The target is a phosphoesterase from Eubacteriales.

Target sequence: MIGLISDTHGLLREEVVYNLSNCNLIIHTGDIGKIEVIEGLEKIAKVEFIRGNCDKDKSIAKDEKIIDIYNIRIYLVHDISKVNIDLKEENIDIVVYGHSHKSNIYEDKGILYINPGSVGPRRFNLPISMAKLKRLDNERCYDSLELIDKNIYRYKYYEVEFISIVI

Starting minibinder sequence: QPPRRQPGVTEEDAETFVHWLQEVQEQARRMDPADAMARFQVLRNARDLIRDARQLFGDDAAHFRDGLEEIRRRALQ

Predicted complex (target, then binder):
């Protein structure tokens, strides 16, 4: 189980920690705000993280990253408009991003794009939102992105659950 | 002149909306126009953008009209 969070802006909510408790890896796609957020998350699981536009100290992390886990090649970038690599040439399966604070999921040309939303301070009527990603162990491959339940999506061998935090 | 915010709308709220608009513009740019599901997803997001623009900016939501219409035109081809 991979936890997907973004845009904490220095706030690590106990509700987020609770929902990440079953994760083996946590991905944070930037606008961390304070290093104490990463330190708190590391108590739960290994954290892969990148800088966002509000993270001014360039020494804390890279602006983008490629990771390989569960035979999934994942590209991390805070702002989707700043992708500078050829995603197909790099064999990217999934892009995880942030920046807009709006949860979003879509497929394009065989690549799944996931914005988990923001678990930081609320912005207008946007939910406080995170996601979880897992690889499916079943025989079924989803050739199209499908909504399986209210907040659960499947594509190929991936399942993505969006979680709204009620404050 | 920038669009005026409704009462209680912060500068951060307005910036968040602009980032959301830019994200959907990028999604529409990458979209395969022959893919009906991809078009549907962009159109759904454009509908949410129109709603959010009105909530945040009232009548000044018209400032974003051209960008929103371009997104819709690309998805309706």
């Amino acid at each position: 189980m991979i936890g997907l969070i973004s845009d904490t802006h220095g706030l690590l909510r106990e509700e987020v920690v609770y929902n990440l408790s079953n994760c083996n890896l946590i991905i944070h796609t930037g606008d961390i705000g304070k290093i104490e957020v990463i330190e708190g998350l590391e108590k739960i699981a290994k954290v892969e993280f990148i800088r966002g536009n509000c993270d001014k100290d360039k020494s804390i992390a890279k602006d983008e990253k490629i990771i390989d886990i569960y035979n999934i090649r994942i590209y991390l970038v805070h702002d989707i408009s700043k992708v500078n690599i050829d995603l197909k040439e790099e064999n990217i399966d999934i892009v995880v991003y942030g920046h807009s604070h709006k949860s979003n999921i879509y497929e394009d040309k065989g690549i799944l794009y996931i914005n988990p939303g923001s678990v930081g301070p609320r912005r207008f009527n946007l939910p406080i939102s995170m996601a979880k990603l897992k690889r499916l162990d079943n025989e079924r491959c989803y050739d199209s992105l499908e909504l399986i339940d209210k907040n659960i999506y499947r594509y190929k061998y991936y399942e993505v659950e969006f979680i709204s935090i009620v404050i | 002149q920038p669009p005026r915010r409704q009462p209680g709308v912060t500068e951060e709220d307005a910036e968040t909306f602009v980032h959301w608009l830019q994200e959907v513009q990028e999604q529409a740019r990458r979209m395969d126009p022959a893919d009906a599901m991809a078009r549907f997803q962009v159109l759904r997001n454009a509908r949410d953008l129109i709603r959010d623009a009105r909530q945040l900016f009232g009548d000044d939501a018209a400032h974003f009209r051209d960008g929103l219409e371009e997104i819709r035109r690309r998805a309706l081809q």

All structures and outcomes here come from computed predictions of the interface, not from measurements.

## Trial 1: position 35

The swap is D to K at position 35, in a binder loop, where D35 sits near the like charge of the target's E107. The predicted verdict is improved binding over the starting design. K35 forms a salt bridge with E107, and binder Q41 gains a hydrogen bond to the backbone of target I105. Relief of charge repulsion is a likely reason. This variant becomes the parent, the best design so far and the base for further swaps.

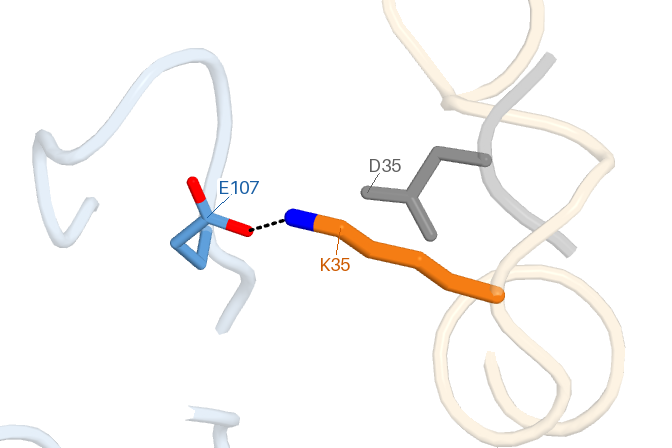
D to K at position 35 beside target E107, with the old side chain gray, the new one orange and the target residue blue. Throughout, dashed lines are the polar contacts of just the one model drawn; a bond that most other predictions lack is treated as absent in the text.

## Trial 2: position 52

Binder helix 2 takes D to E at position 52. D52 lies against target F124 and hydrogen bonds to target N125. In this variant, modelled binding is stronger than in the parent. E52 keeps both contacts, while binder W20 gains contact with F124 and binder Q55 stops packing against N125. The longer side chain may reach the same partners more comfortably. The swap is carried forward.

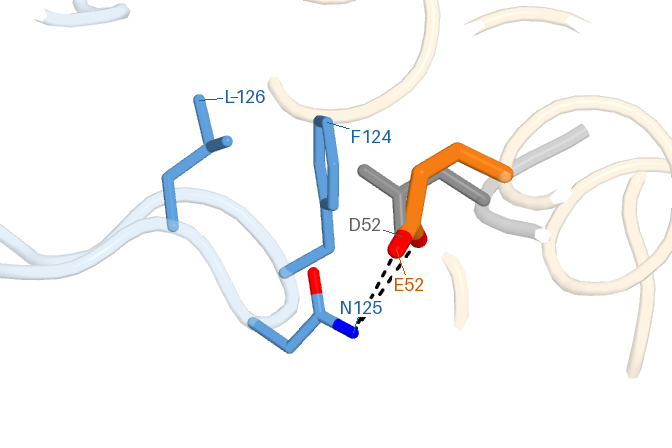
D to E at position 52, with target F124, N125 and L126.

## Trial 3: position 20

The swap W to S at position 20, in helix 1, replaces a ring that rests on the target's K102, F124 and L126. In the prediction, the variant looks like a far worse binder than the parent. S20 hydrogen bonds to the backbone of target S100. Binder T16 and F17 lose their packing with F124, and binder E12 with target R123, although binder V9 reaches F124 and binder R30 pairs with target D108. Losing nonpolar bulk probably unsettles the helix's fit. The parent stays.

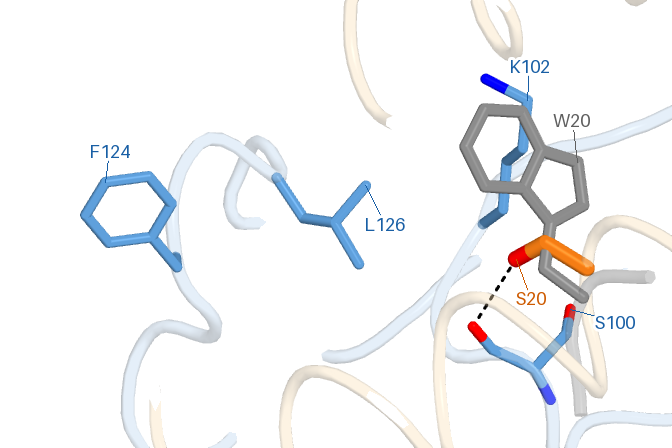
W to S at position 20, with target S100, K102, F124 and L126.

## Trial 4: position 23

This trial makes E to W at position 23, in helix 1. E23 hydrogen bonds to the target's Y97, S100, N104 and N115, and also leans on Y97. Swap in tryptophan and the design ends up a far weaker predicted binder. The variant cannot be placed reliably on the target, so its contacts are unknown. A bulky ring presumably cannot satisfy the polar groups around the carboxylate. E23 is retained.

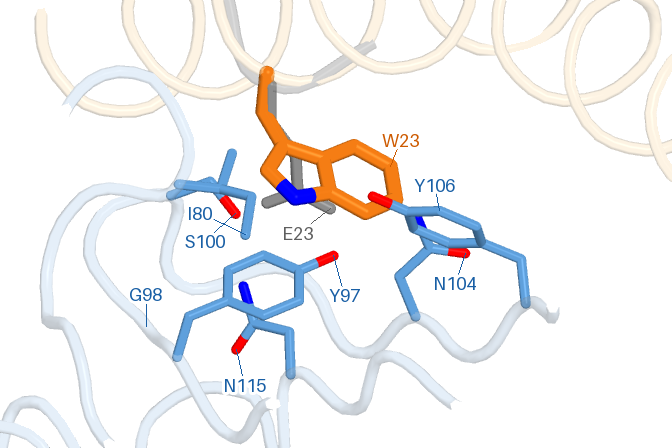
E to W at position 23, overlaid on the parent's pose, with target Y97, S100, N104 and N115.

## Trial 5: position 30

The swap is R to G at position 30, in helix 1, where the arginine lies against target Y113. The computed verdict is greatly reduced binding. G30 only grazes target D108. Glycine has no side chain to cover Y113 and may also loosen the helix. The swap is dropped.

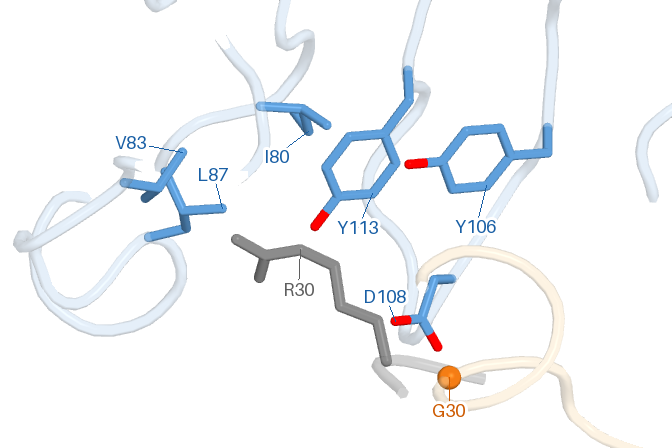
R to G at position 30, with target Y106, D108 and Y113 among the residues shown.

## Trial 6: position 30

The same arginine, resting on target Y113, now undergoes R to M at position 30. In this variant, the hold on the target is predicted to be weaker than in the parent. M30 contacts target D108 and Y113, and binder E52 gains packing with target N125. Taken with glycine, this suggests that a long side chain does part of the job and arginine's charged tip adds something more. The parent keeps R30.

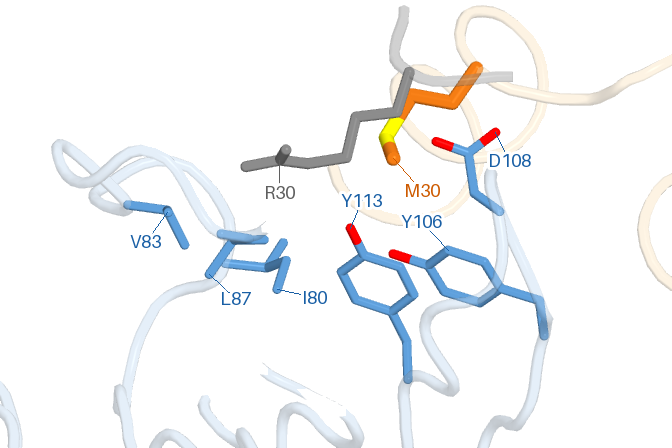
R to M at position 30, with target Y106, D108 and Y113 among the residues shown.

## Trial 7: position 41

Helix 2 takes Q to L at position 41. Q41 makes only glancing contact with the target's I105, Y106 and L145. As modelled, the variant looks like a better binder than the parent. L41 settles against Y106, and binder E52 gains packing with target N125. Leucine probably suits the aromatic surface better than a polar amide does. This variant is the new parent.

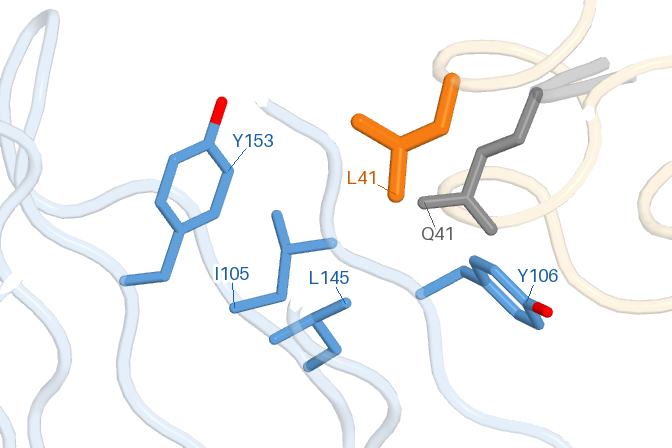
Q to L at position 41, with target I105, Y106, L145 and Y153.

## Trial 8: position 12

The swap is E to A at position 12, in helix 1, where the glutamate touches target R123. Swap in alanine and the design is expected to bind much like the parent. A12 still touches R123, which suggests that this contact needs neither a long side chain nor a negative charge. The swap is not carried forward.

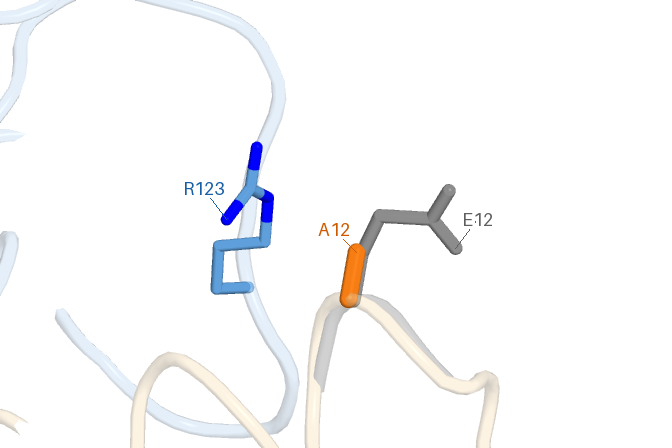
E to A at position 12, with target R123.

## Trial 9: position 20

This trial makes W to V at position 20, replacing the helix 1 ring that contacts target K102, F124 and L126. The predicted verdict is essentially unchanged binding. V20 sits against target S100 and K102. Binder D48 gains a salt bridge with K102, while binder E52 loses its contacts with target N125. Unlike serine, valine may preserve enough nonpolar packing, though the salt bridge could compensate and the two swaps have different parents. W20 stays.

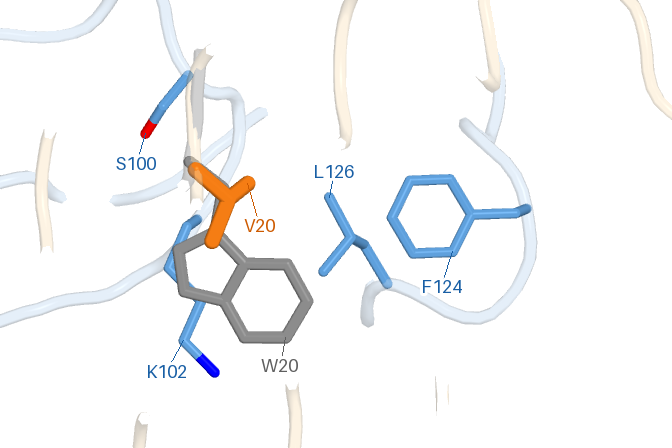
W to V at position 20, with target S100, K102, F124 and L126.

## Trial 10: position 41

The swap is L to G at position 41, in helix 2, where leucine rests on target Y106. In this variant, computed binding is weaker than in the parent. G41 has no consistent contact with the target. Binder M37 also loses target L145 and E146, and binder R44 loses its hydrogen bond to target Y153. Leucine therefore seems both to cover Y106 and to steady its neighbours along the helix. The parent keeps L41.

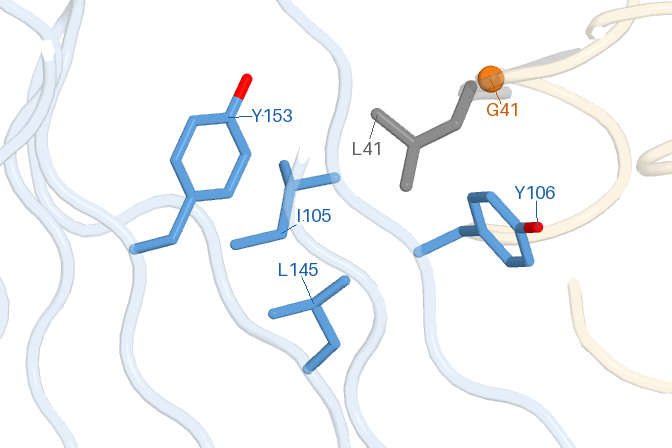
L to G at position 41, with target I105, Y106, L145 and Y153.

## Trial 11: position 23

Helix 1 takes E to Y at position 23, replacing the glutamate that hydrogen bonds to target Y97, S100, N104 and N115. The variant looks like a much worse binder than the parent in the prediction. No dependable bound arrangement emerges. As with tryptophan, the ring is probably too large for this polar site, and a hydroxyl seems a poor substitute for a carboxylate. The parent is unchanged.

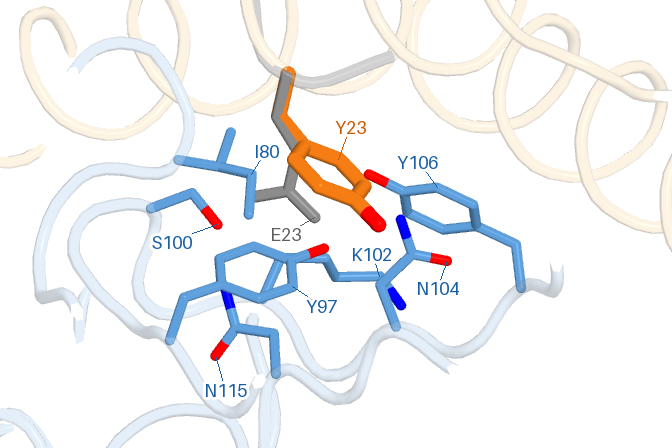
E to Y at position 23, overlaid on the parent's pose, with target Y97, S100, N104 and N115.

## Trial 12: position 37

The swap is M to K at position 37, in helix 2. M37 lies across the target's L145, E146 and L147. Swap in lysine and the design ends up a weaker predicted binder. K37 forms a salt bridge with E146 in place of that packing. The charge pair apparently does not repay the loss of nonpolar contact with the leucines. M37 is retained.

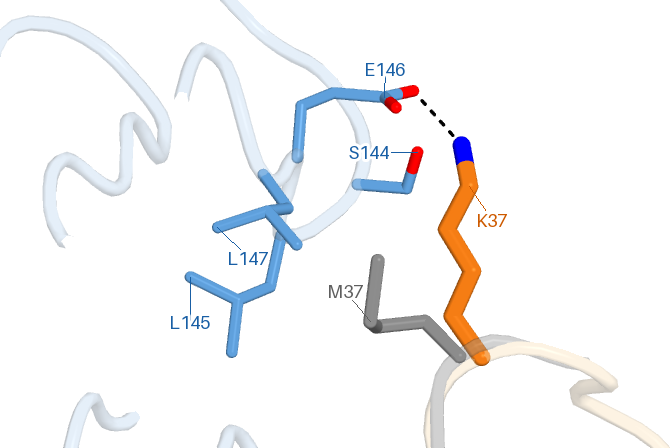
M to K at position 37, with target S144, L145, E146 and L147.

## Trial 13: position 56

This trial makes L to V at position 56, in helix 2, where leucine touches target F124. The modelled verdict is about the same binding. V56 still reaches F124. Binder D13 gains contact with target R123, and binder Q55 loses its hydrogen bond to target N125. A smaller nonpolar side chain seems sufficient here. The parent stays as it is.

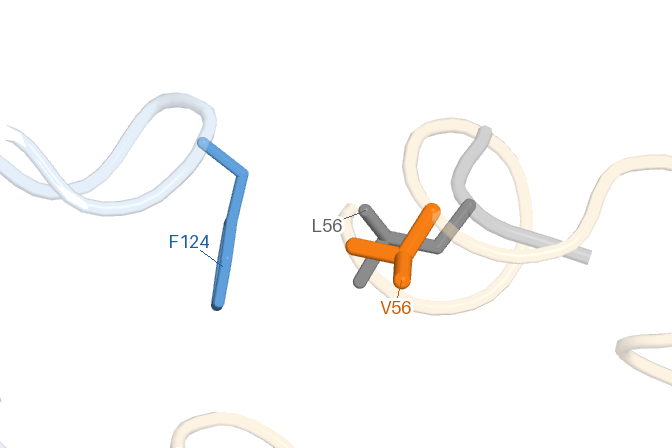
L to V at position 56, with target F124.

## Trial 14: position 52

Helix 2 takes E to K at position 52. E52 lies against target F124 and N125 and hydrogen bonds to the latter. In this variant, binding is predicted to be weaker than in the parent. K52 touches F124 and hydrogen bonds to its backbone, but neither it nor binder Q55 bonds to N125, and binder E12 loses target R123. Since aspartate and glutamate both engage N125, an acceptor group probably suits this spot better than an amine. The swap is dropped.

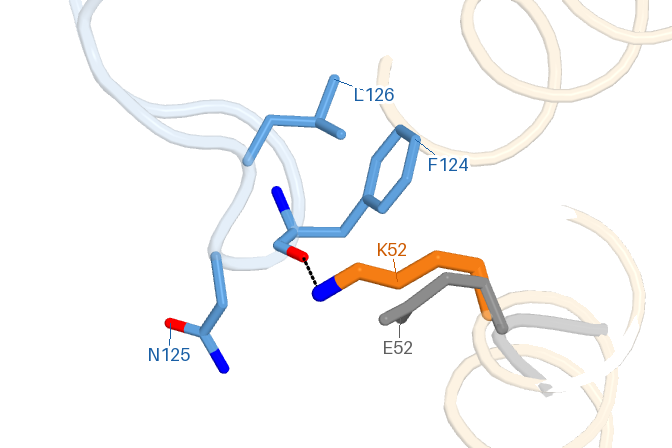
E to K at position 52, with target F124, N125 and L126.

## Trial 15: position 12

The swap is E to W at position 12, where helix 1 meets target R123. As computed, the variant looks like a far worse binder than the parent. Its placement on the target is too uncertain for contacts to explain the result. Because alanine is tolerated, the ring's bulk is a likelier cause than the missing charge. E12 stays.

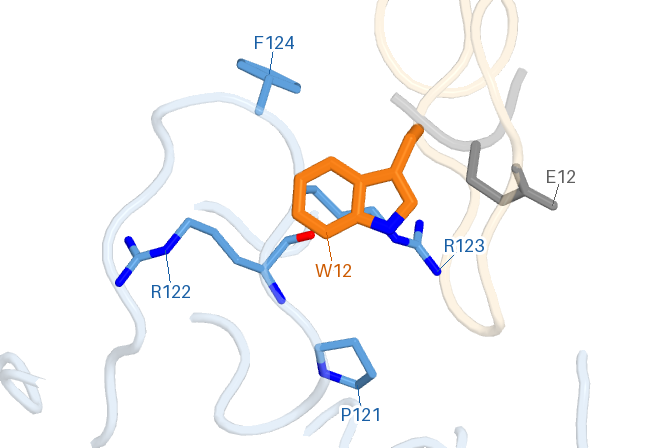
E to W at position 12, overlaid on the parent's pose, with target P121, R122, R123 and F124.

## Trial 16: position 17

This trial makes F to M at position 17, in helix 1, where the phenyl ring meets target F124. Swap in methionine and the design is expected to bind more weakly. M17 still touches F124, but binder E23 loses its hydrogen bond to target N115. A rigid ring may fit F124 and position the helix better than a flexible chain. The parent keeps F17.

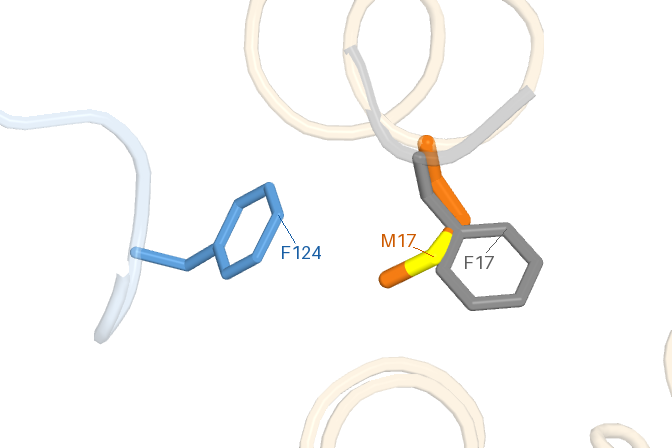
F to M at position 17, with target F124.

## Trial 17: position 35

The binder loop takes K to S at position 35, where lysine forms a salt bridge with target E107. The predicted verdict is roughly unchanged binding. S35 makes no lasting contact with the target. This suggests that the gain in trial 1 comes mainly from removing aspartate's repulsion, with little owed to the salt bridge. K35 is retained.

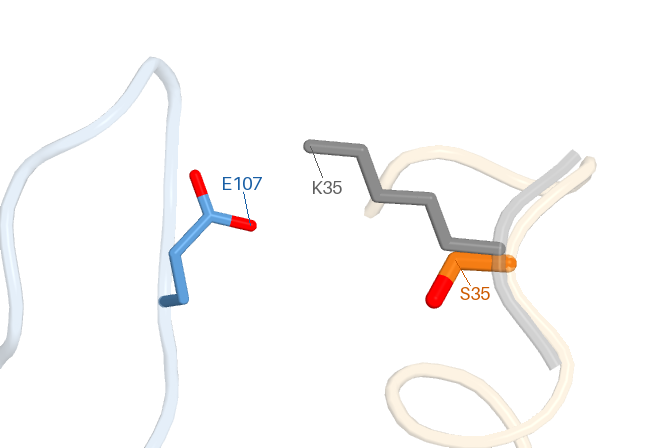
K to S at position 35, with target E107.

## The best design

The top-ranked design is the variant from trial 7, combining D to K at position 35, D to E at position 52 and Q to L at position 41. It is predicted to bind far better than the starting design, and its interface is modelled with confidence.

Final sequence: QPPRRQPGVTEEDAETFVHWLQEVQEQARRMDPAKAMARFLVLRNARDLIREARQLFGDDAAHFRDGLEEIRRRALQ

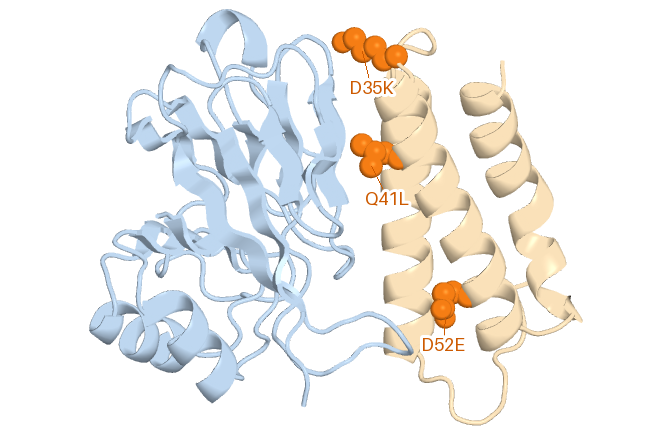
The whole final complex, with the target pale blue, the binder pale orange and the side chains that differ from the start as orange spheres.

## What this target wants from a binder

The predictions favor glutamate at binder position 23, hydrogen bonding to the target's Y97, S100, N104 and N115. Around target F124 they favor nonpolar packing: phenylalanine over methionine at binder position 17, tryptophan or valine at 20, and leucine or valine at 56. Glutamate at 52 suits the neighbouring target N125 better than aspartate or lysine does.

Elsewhere, the preferred binder residues are arginine at 30 against target Y113, leucine at 41 against target Y106, and methionine at 37 across target L145 to L147. Position 35 accepts lysine or serine, and position 12 accepts glutamate or alanine.

The largest predicted losses come from large aromatics at 23, tryptophan at 12, serine at 20 and glycine at 30. The predictions also argue against methionine at 30, glycine at 41, lysine at 37 or 52, and a negative charge at 35 beside the target's E107.